# Side-chain preferences of a minibinder against the JIP1 PID domain

An exposed β-strand edge beside a helix poses a mixed chemical problem: a binder must satisfy backbone hydrogen bonds, cover nonpolar side chains and accommodate the charges around them. The target here, the PID domain of Drosophila melanogaster JNK-interacting protein 1 (JIP1), presented such a site to a 90-residue minibinder. All structures, and the binding effects judged from them, were computed rather than measured.

Target sequence: KERYLLGYLGSVETLAHKGTGVVCQAVRKIVGEYGNSPTGQTCILEVSDQGLRMVDRSGPNQNKKDKKPCIDYFYSLKNVSFCAFHPRDHRFIGFITKHPTVQRFACHVFKGSESTRPVAEAVGRAFQRFYQKFIE

Starting binder sequence: MEDILRRFEPKREMIEEEYEFDTYEDAKREMLRLEEEFKKMDGFESKTWELLGDEHYIVLYFILANREIYVLLIFRDGEKNKLYVLKPKR

The two are predicted to dock like this:
């Protein structure tokens, strides 16, 4: 399991299950064409061969008081169809997930303080392990 | 270890087919044609992973079809645009 501190910028519904262009368009929609690049909602993205888990860490006011895990999204890897970083700004990375019951997809966009290549590589390894299980 | 996917060089034993193209567009066009053939097989499912850039890129299509796993790989190393059809081994 690998963990990365990222800013969650948002998600965009799409009819496409793959494509770097989908990620680029999602970034454009969320950030705007010429605006400042927001840092997003601070989160930990956990990458494993089971899926992608987003733990919301937004808000510096969230002290270690009675901590309850109430903001926690998990995307089973079987429903993750695509991963790519933005070709012109590697700080942005996107994943496309399939809704479990309808033919709808969503592109989820995150931003790192540095290149998201390590995050993309972790996802690539997770994809590889996901399919390796079919051979064993 | 961190850049292994950036400099992906498949093991010879995994290589089922190997092609070379003058442009990325031609390599991708062929990869998409091959994927369409896999889509005709029972139980087709895939995941795609792309790291694109100016002069270097890696594209992976992980494919499950007819209960078999295939990986289509495009990468550019210098002037060459390679396309591999890989069959992972146990």
């Amino acid at each position: 399991k690998e963990r990365y501190l990222l800013g969650y910028l948002g998600s965009v519904e799409t009819l496409a299950h793959k494509g770097t262009g989908v990620v680029c368009q999602a970034v454009r929609k969320i950030v705007g064409e010429y605006g400042n690049s927001p840092t997003g909602q601070t989160c930990i993205l956990e990458v494993s061969d089971q899926g992608l888990r987003m733990v919301d860490r937004s808000g510096p006011n969230q002290n270690k008081k009675d901590k309850k895990p109430c903001i926690d999204y998990f995307y089973s890897l079987k429903n993750v169809s695509f991963c790519a970083f933005h070709p012109r700004d590697h700080r942005f990375i996107g994943f496309i997930t399939k809704h479990p019951t309808v033919q709808r997809f969503a592109c989820h966009v995150f931003k790192g303080s540095e290149s998201t290549r390590p995050v993309a590589e972790a996802v690539g390894r997770a994809f590889q392990r996901f399919y390796q299980k079919f051979i064993e | 270890m961190e850049d292994i996917l950036r400099r992906f060089e498949p093991k010879r034993e995994m290589i089922e087919e190997e092609y070379e193209f003058d442009t990325y567009e031609d390599a991708k066009r062929e990869m998409l044609r091959l994927e369409e053939e896999f889509k005709k097989m029972d139980g087709f499912e895939s995941k795609t992973w792309e790291l694109l850039g100016d002069e270097h890129y890696i594209v992976l299509y992980f494919i499950l079809a007819n209960r078999e796993i295939y990986v289509l790989l495009i990468f550019r190393d210098g002037e060459k645009n390679k396309l591999y059809v890989l069959k992972p081994k146990r």

In the starting model, binder strand 2 paired with target S81 and C83, while side chains from strands 2, 3 and 4 covered the target helix carrying F127 and Y131. Each round introduced one or more mutations into the incumbent, the best binder so far, and was compared with it.

## The face against the target helix

Round 1 introduced F62N in strand 3, and the predicted effect was negative. The phenylalanine had rested against target F127, Q128 and Y131, whereas asparagine reached only Y131. A small polar amide probably covered this aromatic patch less well than a ring did. The binder kept F62.

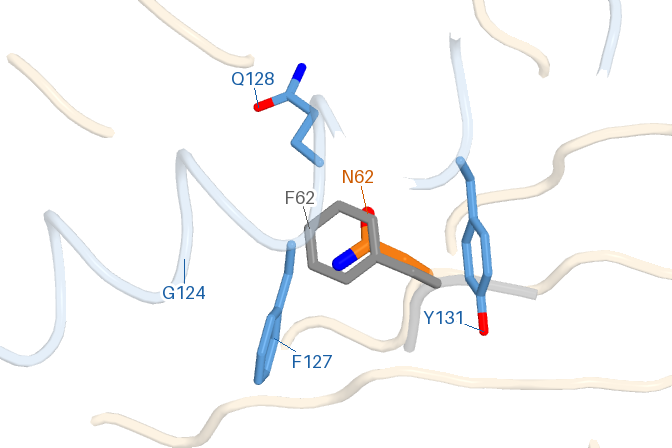
F62N is shown with the old side chain in gray, the new one in orange and target G124, F127, Q128 and Y131 in blue. Each close-up shows one of several predicted models, with close polar atoms joined by dashes; a bond that most other predictions lack is treated as absent in the text.

In round 2, W49L in strand 2 had a positive predicted effect. Tryptophan had spanned target C83, A120, E121, G124 and F127 and donated a hydrogen bond to the A120 backbone. Leucine retained only the packing against C83 and A120, and binder L52 gained a backbone hydrogen bond to target H90. The smaller side chain may have let the strand seat more comfortably, despite touching less of the target. This variant became the incumbent.

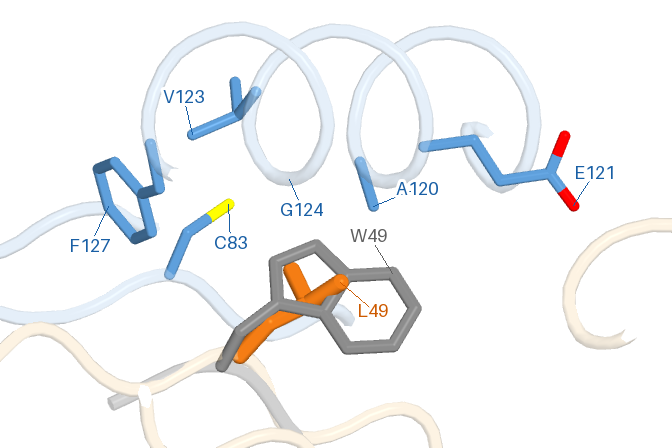
W49L is shown among target C83, A120, E121, V123, G124 and F127.

## The rim of the interface

Round 3 combined L32E in helix 2, D42R in a loop, H56I in strand 3 and I69L in strand 4, with a slightly positive predicted effect. Binder E32 formed a salt bridge with target K18, where leucine had made no lasting contact. Binder position 69 stayed against target Y131 but exchanged I135 for Q132. Position 42 remained off the interface, and position 56 lost a marginal contact with target R117. The new charge pair was a plausible contributor, but no mutation was isolated. All four were carried forward.

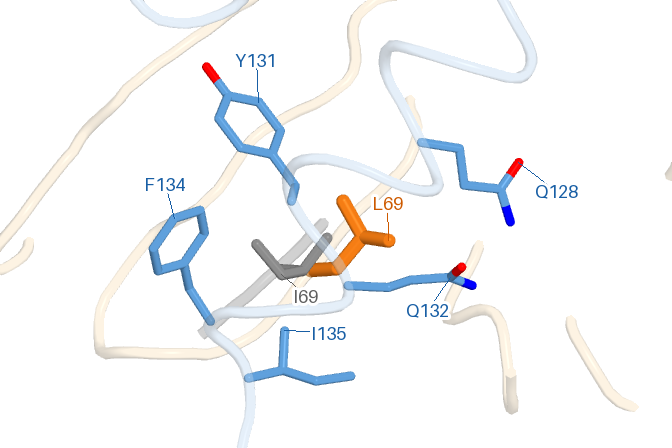
I69L is shown beside target Q128, Y131, Q132, F134 and I135.

For the loop mutation P10L in round 4, the predicted effect was positive. Proline had made no persistent contact, and leucine only grazed target Q128, too little to explain the result. Nearby, binder R7 gained a salt bridge with target E121 and a backbone hydrogen bond to R125, although it also approached the target's like-charged R117. Removing proline's backbone constraint may have let this segment settle against the target. L10 joined the incumbent.

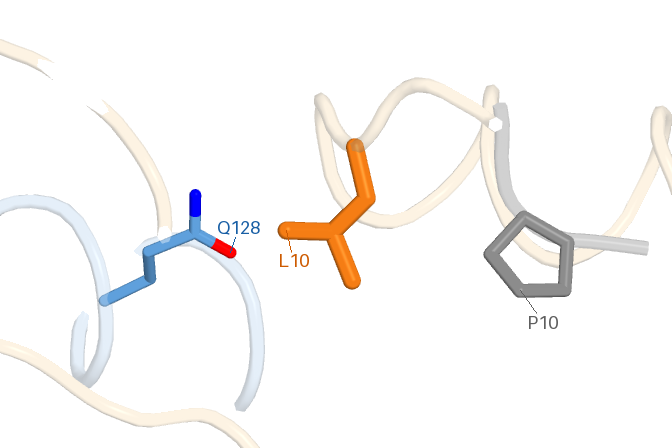
P10L is shown near target Q128, with the old binder superimposed on the new pose.

## The paired strand and the contacts at the target's C-terminus

Round 5 brought together T48V and L49F in strand 2 with R67M and R90E in loops; the predicted effect was negative. Binder V48 preserved the strand pairing and added contact with target K18, while F49 left target C83 and lay against A120, E121 and G124. Both arginines had engaged target E136, R67 through a salt bridge and backbone pairing, but their replacements only brushed the end of the target chain. Renewed bulk at position 49 or the loss of these polar contacts could have been responsible. None of the mutations was kept.

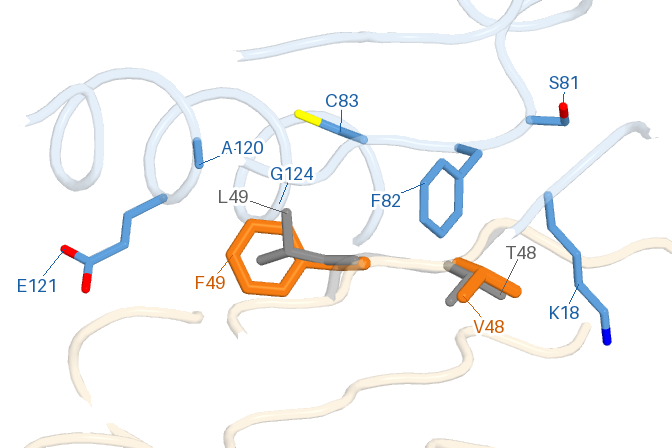
T48V and L49F are shown with target K18, S81, F82, C83, A120, E121 and G124.

T48Y, tested alone in round 6, was predicted to be neutral. Tyrosine kept threonine's backbone bonds to target S81 and C83 and its contact with F82, and extended to H17 and K18. The added surface brought no net benefit, so the incumbent stood.

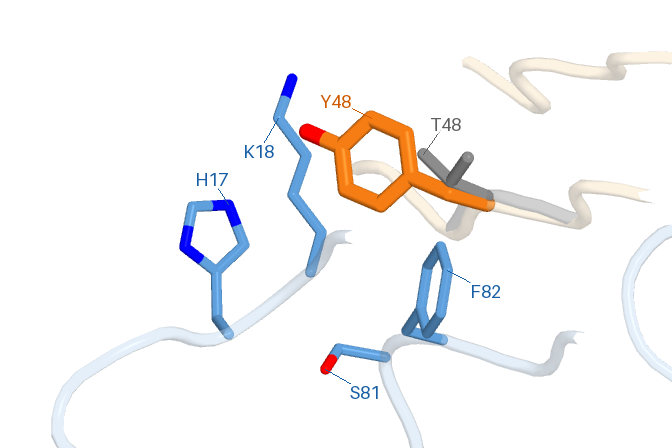
T48Y is shown next to target H17, K18, S81 and F82.

The loop mutation R67H in round 7 also had a neutral predicted effect. Histidine lost the salt bridge to target E136 but still lay against that residue and bonded to its backbone. This suggested that the charge pair was dispensable. The mutation was not adopted.

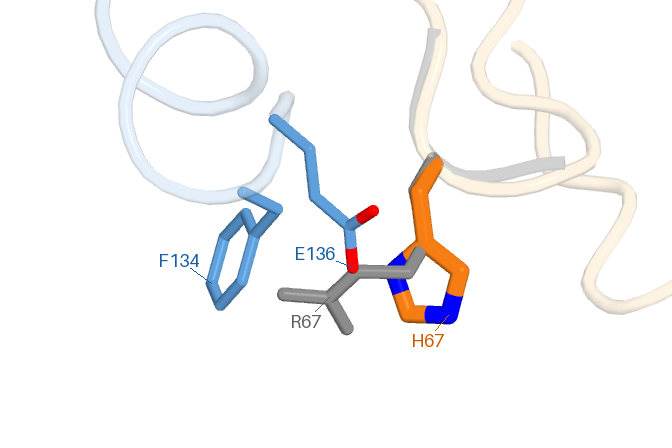
R67H is shown with target F134 and E136.

Round 8 joined K47F and T48G in strand 2 to the loop mutations R67G and K89R, and the predicted effect was negligible. Binder K47 had hydrogen-bonded to the backbone of target L77 and V80 while lying along F127, F130 and Y131. Phenylalanine traded those bonds for broader packing that included target V80 through C83 and V123. Both glycines kept their backbone bonds but lost side-chain contacts, and binder R89 preserved the backbone bond to target Q132. Gains and losses may have cancelled, and the incumbent was retained.

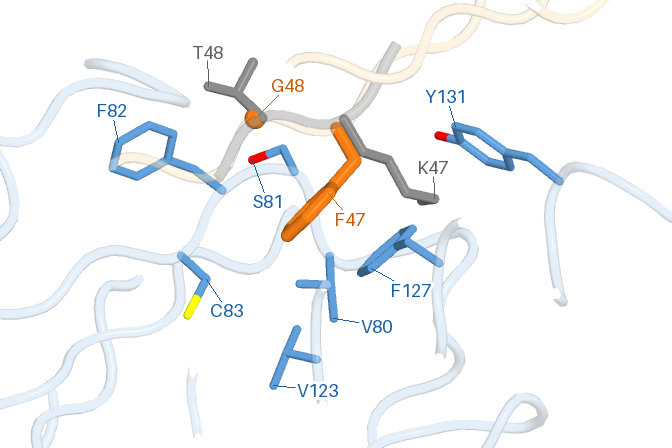
K47F and T48G are shown against target V80, S81, F82, C83, V123, F127 and Y131.

Round 9 isolated T48G, with a neutral predicted effect. Glycine gave up threonine's contact with target F82 yet still paired with S81 and C83. Together with the tyrosine result, this implied that the position worked mainly through its backbone. The binder kept T48.

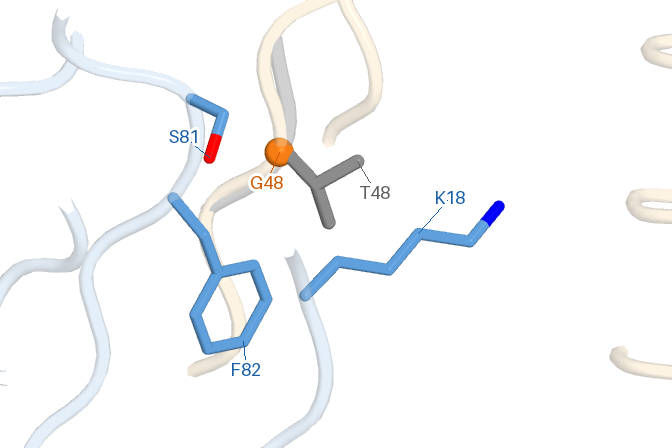
T48G is shown beside target K18, S81 and F82.

In round 10, K47Q, T48G, L69F and K89R together had a slightly negative predicted effect. On binder strand 2, Q47 kept the bonds to target L77 and V80 and added one to Y131, but lost contact with F130. On strand 4, F69 spread beyond target Y131 and Q132 to Q128 and I135. Binder G48 and R89 maintained their backbone bonds, while L64 lost contact with target F134. Because T48G alone had been neutral, positions 47 and 69 were likelier causes, though neither was isolated. The set was dropped.

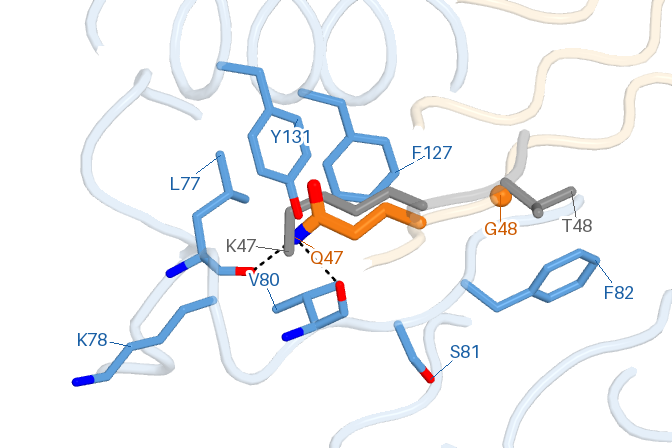
K47Q and T48G are shown with target L77, K78, V80, S81, F82, F127 and Y131.

R90N, at the binder's C-terminus, produced essentially no predicted change in round 11. Arginine had touched target I135 and E136 and hydrogen-bonded to both backbones; asparagine did so only with I135. The longer reach appeared unnecessary, and the incumbent stayed.

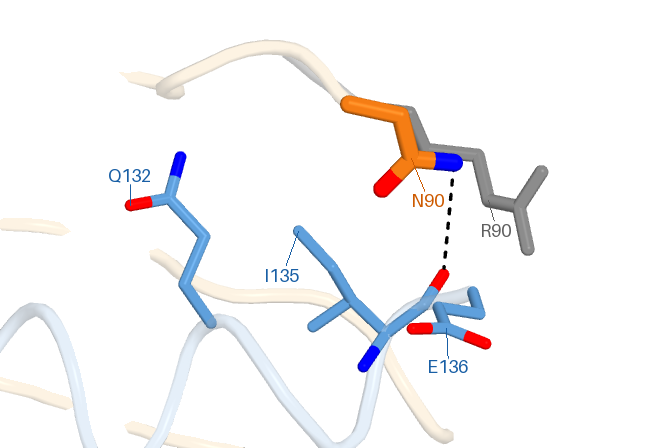
R90N is shown near target Q132, I135 and E136.

Round 12 combined R7E in helix 1, K47F in strand 2, G53Q in a loop and the terminal R90V, for a neutral predicted effect. Charge reversal moved the salt bridge of binder position 7 from target E121 to R125 but left the new glutamate near the acidic E121. Binder F47 again replaced hydrogen bonds with packing. Binder Q53 lay against target F85 and H90 and bonded to R117, where glycine had made only fleeting contacts, while V90 kept just the packing against target I135. These exchanges may have offset one another, and none was retained.

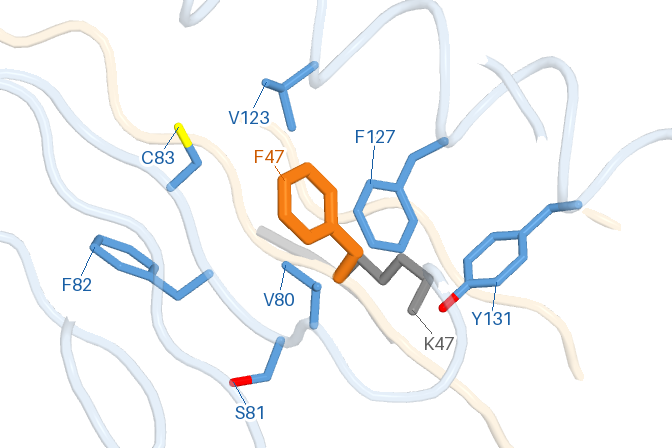
K47F is shown among target V80, S81, F82, C83, V123, F127 and Y131.

The predicted effect of T48A in round 13 was neutral. Alanine reproduced both threonine's pairing with target S81 and C83 and its contact with F82, again consistent with a backbone role for this strand position. The incumbent was unchanged.

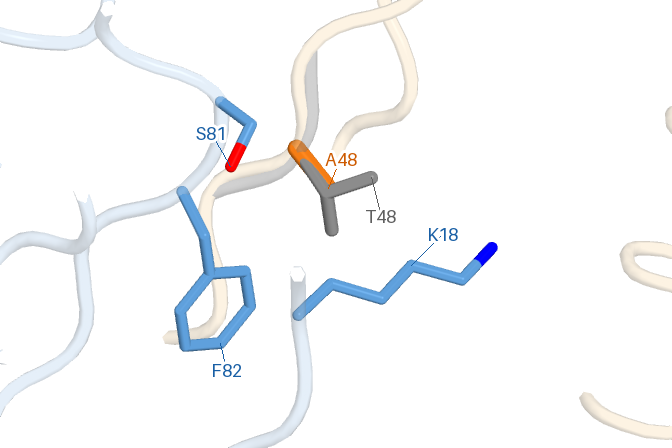
T48A is shown with target K18, S81 and F82.

Round 14 tested R67K, whose predicted effect was likewise negligible. From the same loop position, lysine matched arginine's backbone bond, packing and salt bridge with target E136, as was reasonable for another long, positive side chain. The binder kept R67.

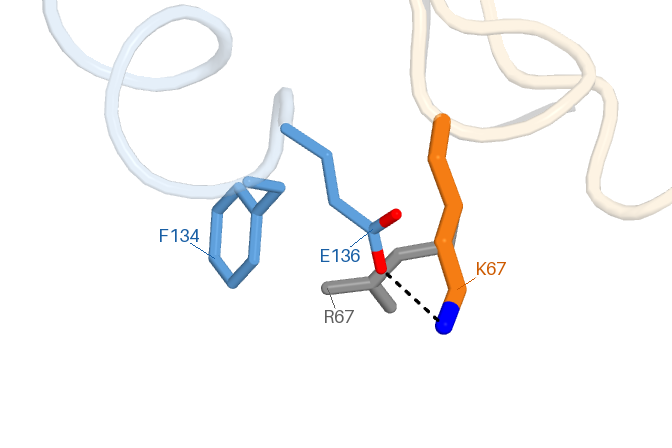
R67K is shown beside target F134 and E136.

## The interface as a whole

The best design was the incumbent from round 4, carrying P10L, L32E, D42R, W49L, H56I and I69L. It ranked far above the start in the predictions, and its interface was modelled with confidence.

Final binder sequence: MEDILRRFELKREMIEEEYEFDTYEDAKREMERLEEEFKKMRGFESKTLELLGDEIYIVLYFILANRELYVLLIFRDGEKNKLYVLKPKR

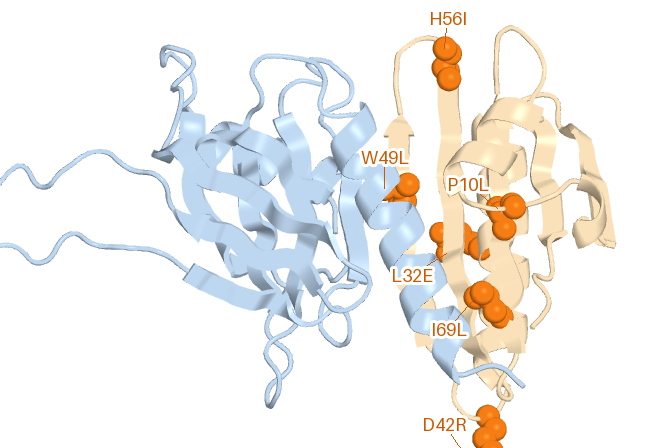
The final complex is shown with the target in pale blue, the binder in pale orange and side chains that differ from the start as orange spheres.

The predictions favored a binder whose positions 48 and 50 paired through the backbone with the target strand at S81 and C83. Around that pairing, they preferred leucine to tryptophan at binder position 49, phenylalanine to asparagine at 62 over target F127 and Y131, and leucine to proline at 10. Lysine suited position 47, offering both hydrogen bonds and a nonpolar stem, although phenylalanine was tolerated in combinations. Glutamate at 32, facing target K18, and leucine at 69 had support only as part of a group.

Binder position 48 accepted side chains from glycine to tyrosine, and neither 67 nor 90 required arginine when changed alone. The clearest things to avoid were a small polar residue at 62, a bulky aromatic at 49 and proline at 10. Less certainly, the predictions also argued against giving up the contacts of binder positions 67 and 90 with the target's C-terminus at the same time.